# Mutations in a minibinder directed at a DUF861 domain-containing protein

A tryptophan on a β-strand offers its broad indole ring at the site considered here. It belongs to the target, a DUF861 domain-containing protein from Mycolicibacterium, and the binder is a helical miniprotein of 80 residues. Every structure and binding outcome below is computed, and none comes from measurement.

Target sequence: MNSLICMTTLLASANDVTFDLADYDSGNGIPPVKVGIQELEKVNSTTVGVWEVHPGVLVGVPDTEEVFIVISGDATITSAGDAEPIVVGPGSVIRLKVGQETRWDVRETVRKFWVHA

Starting binder sequence: EDEVDRLIRAFDQIMAYLRENGKLSHRASFYLRSARRTLKRTLKTTPPKDRRRLFRRVFRRFLSPEQQRAFDALFEELFR

The predicted pose of the binder on its target:
């Protein structure tokens, strides 16, 4: 009988993750948008996962420190206090600041891989 | 005290408890934070007799059965 073997784990193919999509309500007369979020793994105190937002507008306030990379899609991010909006697409790496209200104007469904600390 | 304000405080207390005890998934947290942003307005536009039912429905929607049981116990304690 072979001993226990430690192996590399495939957590997901990020482009192939499916979501239980639900409406996200930004309030203030903004129509709801479809969003999905899924945790893939916890590594020590860090959590990683995927997130997907469909075309429309999403306004939220981050409650954790986050860095993410965009896998696919096209959007503009506008954060309170920033001088300029940021256009994001595949390969964009972004840090979100806790407490800073952030608006997403989503043109093409955005999928991102996120890291929460 | 105003029931709307009491429900707002209860929302924050239950969120904190579930998070502290590892019973609040990232998915649930994400959607409940959205609900929290509009909660006061939603409760104020809801007839008083329906506010607790609406509050429970909003919160429970994003919880697993285990988390719903924890929520129910906390809600009953806070509004006993």
């Amino acid at each position: 009988m072979n001993s226990l073997i430690c192996m590399t784990t495939l957590l997901a193919s990020a482009n192939d993750v499916t979501f239980d999509l639900a409406d996200y309500d930004s309030g203030n007369g903004i129509p709801p948008v479809k969003v999905g979020i899924q945790e893939l793994e916890k590594v020590n105190s860090t959590t990683v996962g995927v997130w997907e937002v469909h075309p429309g507008v999403l306004v939220g306030v981050p409650d954790t420190e986050e860095v993410f990379i965009v896998i696919s899609g096209d959007a503009t991010i506008t954060s309170a206090g920033d001088a300029e909006p940021i256009v994001v697409g595949p390969g964009s790496v972004i840090r979100l600041k806790v407490g800073q209200e952030t608006r997403w104007d989503v043109r093409e469904t955005v999928r991102k891989f996120w890291v929460h600390a | 005290e105003d029931e709307v304000d009491r429900l707002i405080r209860a929302f924050d207390q239950i969120m904190a408890y579930l998070r502290e005890n590892g019973k609040l998934s990232h998915r649930a947290s994400f959607y409940l934070r959205s609900a929290r942003r509009t909660l006061k307005r939603t409760l104020k536009t809801t007839p008083p007799k329906d506010r607790r039912r609406l509050f429970r429905r909003v919160f429970r929607r994003f919880l697993s059965p285990e988390q719903q049981r924890a929520f129910d116990a906390l809600f009953e304690e806070l509004f006993r």

Each candidate is made from the template, meaning the best design so far, and is compared with it. All mutations are in the binder.

## 1. Y to D at position 31

Changing Y to D at position 31, in helix 2, is predicted to destabilize the complex. Neither this candidate nor the starting design is placed reliably on the target, so contacts cannot explain the cost of exchanging an aromatic ring for a carboxylate. The starting design remains the template.

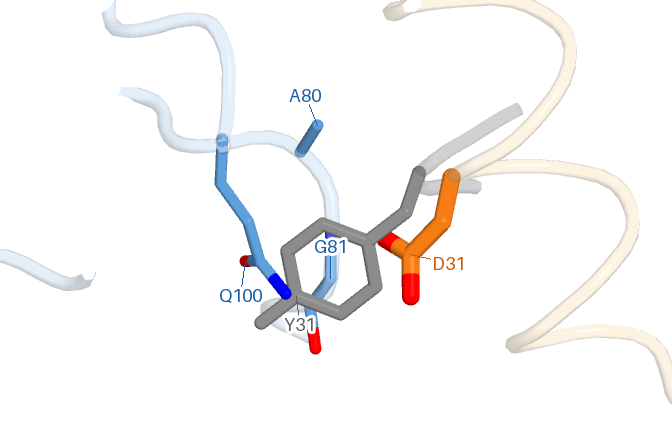
Y to D at position 31 near target A80, G81 and Q100, with the old binder laid onto the new pose (old side chain gray, new orange, target residues blue). Each close-up shows one of several predicted models, with close polar atoms joined by dashes; only those that persist from model to model count as bonds in the text.

## 2. F to H at position 62

With F to H at position 62, in helix 3, predicted binding is essentially unchanged. The ring becomes more polar, but the binding mode is still uncertain, and the mutation is not kept.

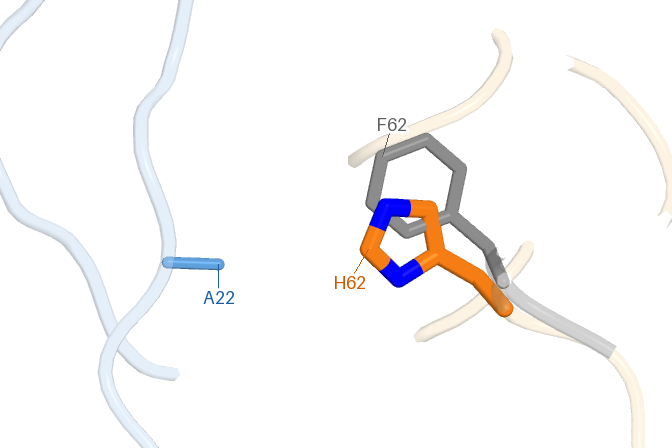
F to H at position 62, with target A22.

## 3. Y to F at position 31

Changing Y to F at position 31 is predicted to stabilize the complex. The binder now adopts a defined pose, with F31 resting against target A22, Y24 and V35. Only a hydroxyl is removed, which suggests that this nonpolar patch disfavors polar groups, consistent with the result for aspartate. This candidate becomes the template.

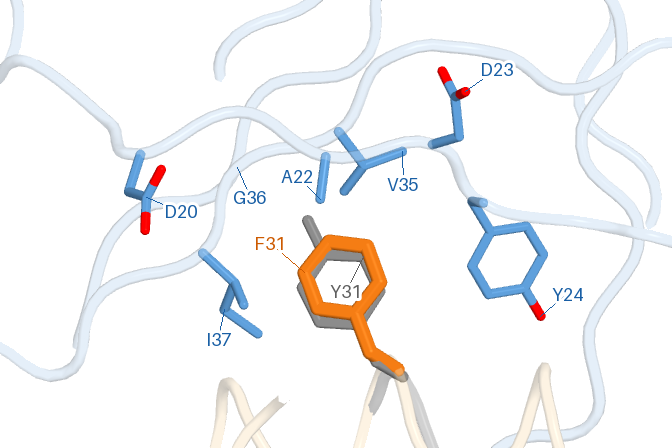
Y to F at position 31, with target A22, Y24, V35 and I37.

## 4. F to V at position 30

The mutation F to V at position 30 is expected to reduce affinity greatly. In the template, F30 reaches from helix 2 to target Y24, V35, I37 and the tryptophan W51. With valine, no reliable pose remains, probably because a short, branched side chain cannot span this hydrophobic surface. F30 is retained.

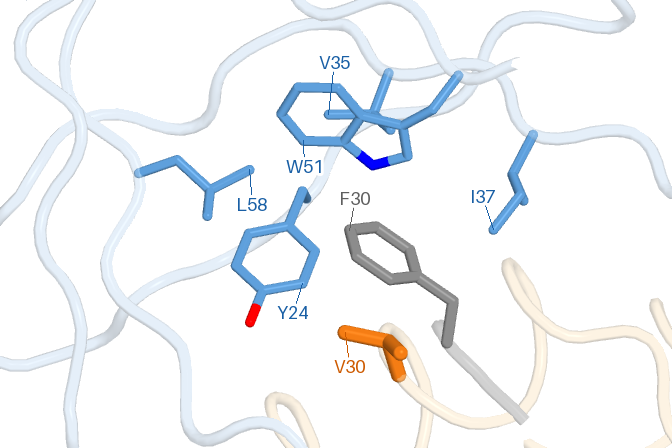
F to V at position 30, laid onto the template's pose, with target Y24, V35, I37, W51 and L58.

## 5. Positions 33 and 37

With R to E at position 33 and R to F at position 37, predicted binding is sharply reduced. Template R33 forms a salt bridge with target D63, and R37 hydrogen-bonds to the backbone of target S26 and V59. The candidate's placement is uncertain. Glutamate may repel D63, and the phenyl ring cannot replace those hydrogen bonds, but the two effects are not separated. Neither mutation is kept.

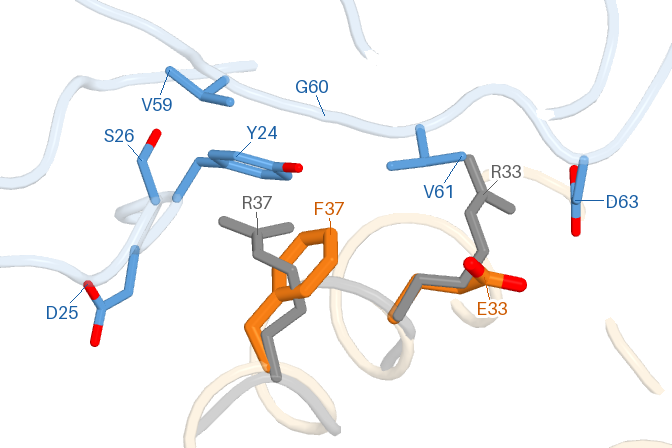
R to E at position 33 and R to F at position 37, laid onto the template's pose, with target S26, V59 and D63.

## 6. Positions 26 and 37

With H to Y at position 26 and R to N at position 37, predicted binding is greatly improved. Binder H26 hydrogen-bonds to target E39, T47 and H116 and lies against T47, W114 and H116. Y26 gives up those bonds and nestles among target I37, W51, W114 and H116, a largely aromatic group that plausibly suits the bigger ring.

Binder N37 keeps a backbone hydrogen bond to target S26, exchanges the one to V59 for one to D25, and fits against the D25–G27 loop. Elsewhere, binder S29 gains a hydrogen bond to target D63, while binder T38 and R41 engage target D25 by a hydrogen bond and a salt bridge, respectively. Binder R27 loses its salt bridge and packing with target D20, and F31 leaves target Y24. Neither mutation can be credited alone, and both enter the template.

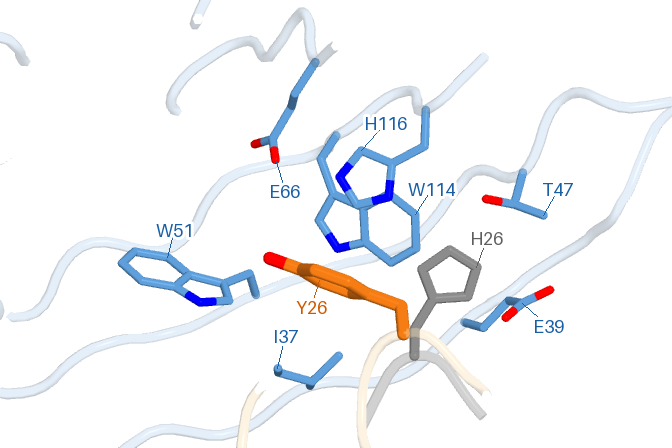
H to Y at position 26, with target I37, E39, W51, W114 and H116.

## 7. Positions 33 and 62

Combining R to Q at position 33 with F to H at position 62 is predicted to destabilize the complex strongly. The binder takes a different pose, in which Q33 only grazes target A22 and D23, in place of the R33 salt bridge to target D63. Position 62 has no persistent target contact before or after. The lost charge pair may contribute, but its effect is not isolated. Candidate 6 remains the template.

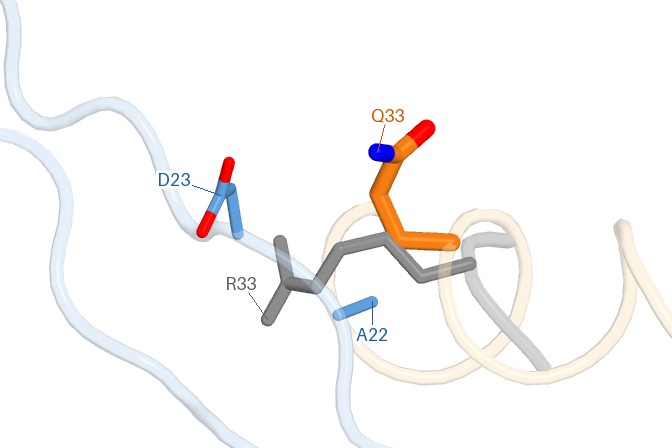
R to Q at position 33 near target A22 and D23, with the old binder laid onto the new pose.

## 8. Positions 27, 31, 33 and 67

Together, R to P at position 27, F to M at position 31, R to Q at position 33 and Q to E at position 67 are expected to enhance affinity. Binder R27 touches target I37 and hydrogen-bonds to the D20 backbone, whereas P27 sits against target I37, Q38, E39 and W114. Proline is often tolerated near the start of a helix, which may apply here. Binder M31 preserves nonpolar contact with target V35 and I37, though not A22.

Binder Q33 replaces the salt bridge to target D63 with a hydrogen bond to the V61 backbone, so that bridge appears dispensable in this setting. Binder E67, in helix 4, has no lasting target contact, and Y26 gains packing and a hydrogen bond with target E66. The individual contributions are unresolved, and all four mutations pass into the template.

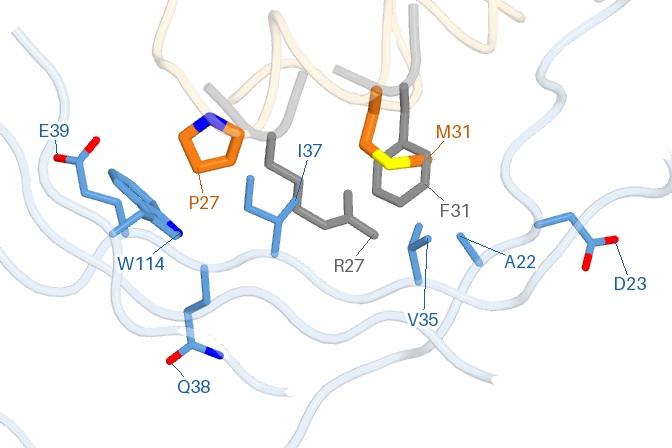
R to P at position 27 and F to M at position 31, with target V35, I37, Q38, E39 and W114.

## 9. Positions 29, 30, 34 and 41

Together, S to R at position 29, F to L at position 30, S to N at position 34 and R to I at position 41 are expected to reduce affinity greatly. No dependable pose is found. In the template, S29 bonds to target D63, S34 and R41 hold target D25, and F30 covers the hydrophobic patch, including target L58. Disturbing any of these could be responsible, and the candidate is set aside.

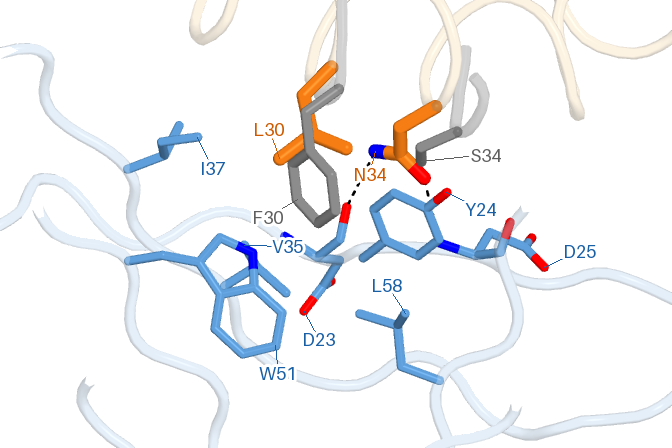
F to L at position 30 and S to N at position 34, with target Y24, D25, I37 and W51.

## 10. Positions 27, 29, 30 and 38

With P to A at position 27, S to D at position 29, F to V at position 30 and T to D at position 38, predicted binding is much reduced. The binder loses its defined placement. Two packing residues shrink, and the hydroxyls that bond to target D63 and D25 become carboxylates likely to repel them. V30 is already unfavorable alone in candidate 4. The template is unchanged.

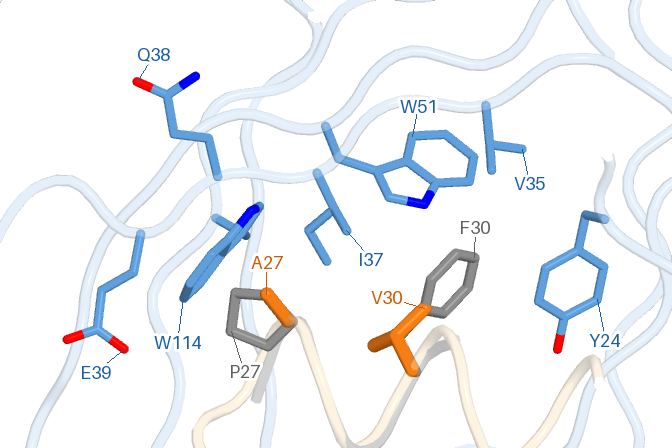
P to A at position 27 and F to V at position 30, laid onto the template's pose, with target Y24, I37, W51 and W114.

## 11. Positions 4 and 15

Changing V to I at position 4 and M to Y at position 15, both in helix 1, is predicted to destabilize the complex. Neither original residue consistently touches the target, nor does I4. Y15 packs against and hydrogen-bonds to target D63, while binder S29 loses its bond there, suggesting competition. Binder T38 gains packing with target D25, but N37 loses it, and M31 leaves target I37. Neither mutation is kept.

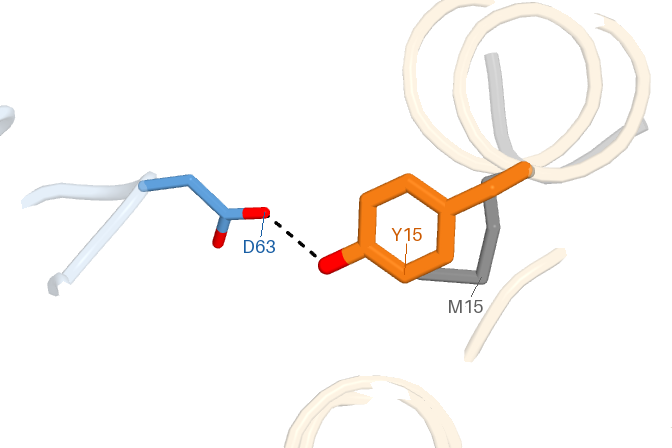
M to Y at position 15, with target D63.

## 12. Positions 57 and 80

R to E at position 57 and R to Q at position 80 leave predicted binding about the same. These positions, in helix 3 and at the chain's end, do not steadily engage the target, which probably explains their tolerance of charge changes. Candidate 8 remains the template.

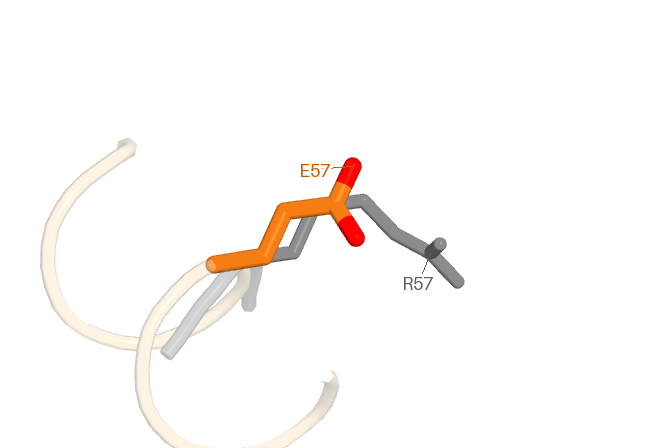
R to E at position 57, with no target residue near enough to draw.

## 13. F to H at position 62

On the current template, F to H at position 62 is expected to have little effect on affinity. Neither ring makes sustained contact with the target, and the result echoes candidate 2. F62 stays.

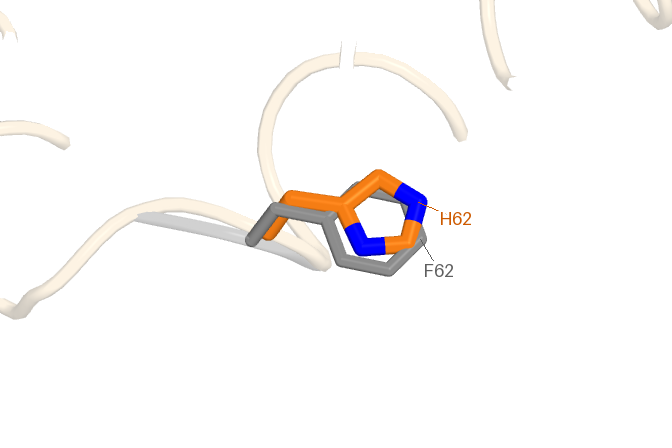
F to H at position 62, with no target residue within drawing range.

## 14. S to N at position 34

Changing S to N at position 34 is predicted to destabilize the complex strongly. Both side chains touch target Y24 and hydrogen-bond to the D25 backbone, and N34 adds a bond to the D23 backbone. However, binder N37 loses its packing with target D25 and S26 and its bond to S26. The larger side chain may hold the helix away from this loop. S34 is retained.

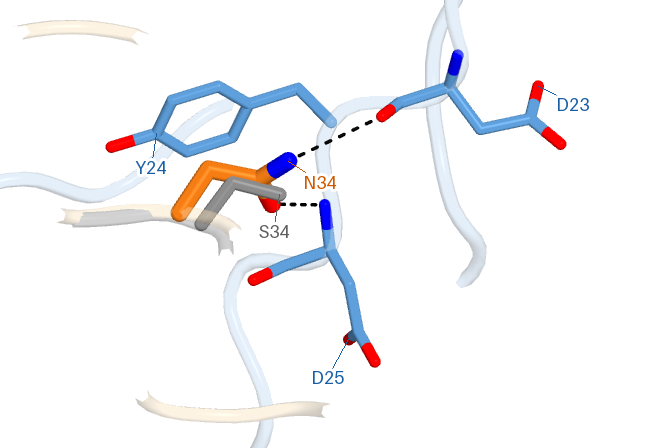
S to N at position 34, with target D23, Y24 and D25.

## 15. Positions 30, 37, 38 and 41

With F to Y at position 30, N to K at position 37, T to P at position 38 and R to Q at position 41, predicted binding is greatly reduced. Y30 gains a hydrogen bond to target W51 but loses target V35 and L58. K37 and Q41 no longer hold the target loop, and P38 touches target D25 without a hydrogen bond and may distort helix 2. The salt bridge from binder R19 to target D63 also disappears, as do the contacts of binder Y26 with target E66. No single cause can be assigned, and the template stands.

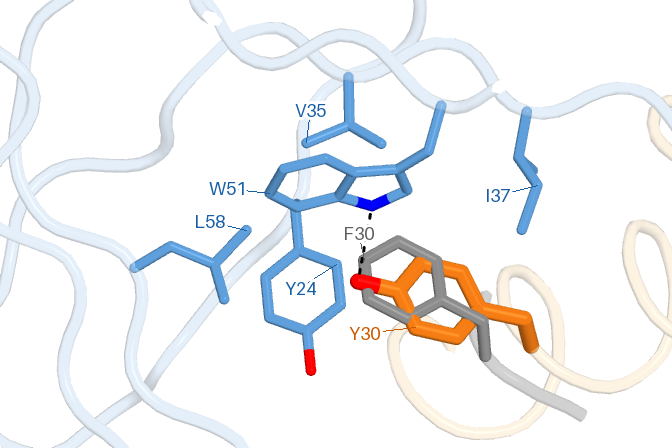
F to Y at position 30, with target Y24, V35, I37, W51 and L58.

## 16. Positions 26 and 30

Pairing Y to Q at position 26 with F to W at position 30 is expected to reduce affinity severely. The pose becomes unreliable. Glutamine lacks the ring that meets target W114 and H116, and tryptophan may be too bulky beside target Y24 and W51, so either could contribute. Neither is kept.

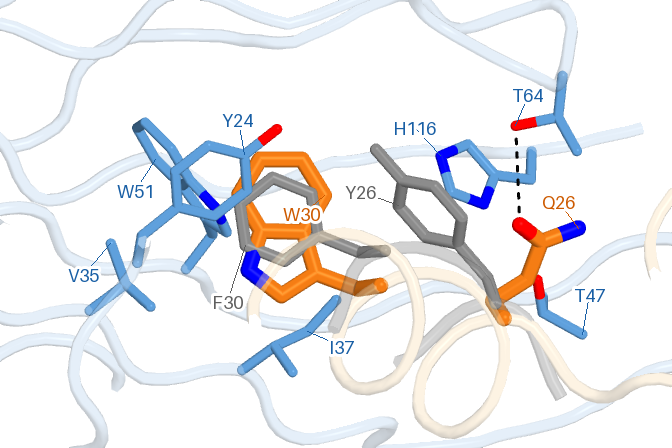
Y to Q at position 26 and F to W at position 30, with target Y24, I37, W51 and H116.

## The final design and what the target favors

Candidate 8 is the best design overall, with predicted binding greatly improved over the start and a confidently modelled interface. It carries Y26, P27, M31, Q33, N37 and E67.

Final binder sequence: EDEVDRLIRAFDQIMAYLRENGKLSYPASFMLQSARNTLKRTLKTTPPKDRRRLFRRVFRRFLSPEEQRAFDALFEELFR

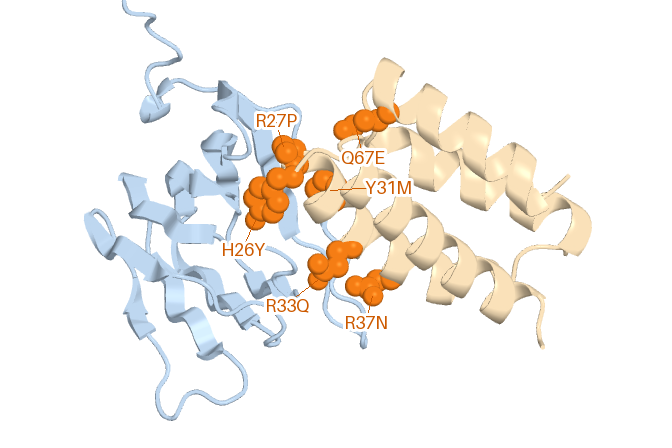
The whole final complex, with the target pale blue, the binder pale orange and side chains that differ from the start as orange spheres.

The predictions favor a binder whose helix 2 lays a largely nonpolar face on the target's strands. F30 covers target Y24, V35, I37, W51 and L58, and Y26 meets target W114 and H116 while bonding to E66. A compact P27 and a nonpolar residue at position 31, F or M, complete this face.

Along the target's loops, the predictions favor hydrogen-bond donors and positive charge. Small S34 and N37 bond to the backbone around target D25, and Q33 to that of target V61. Binder T38 and R41 pair with target D25, and binder S29 and R19 with target D63. Among these positions, only 30, 31 and 34 are tested singly, so the other preferences rest on combined mutations or modelled contacts.

The predictions disfavor shrinking F30 to valine, placing a polar group at position 31 and enlarging S34 to asparagine. Less directly, they argue against acidic residues facing target D25 or D63, and against new hydrogen bonds gained at the expense of neighboring contacts.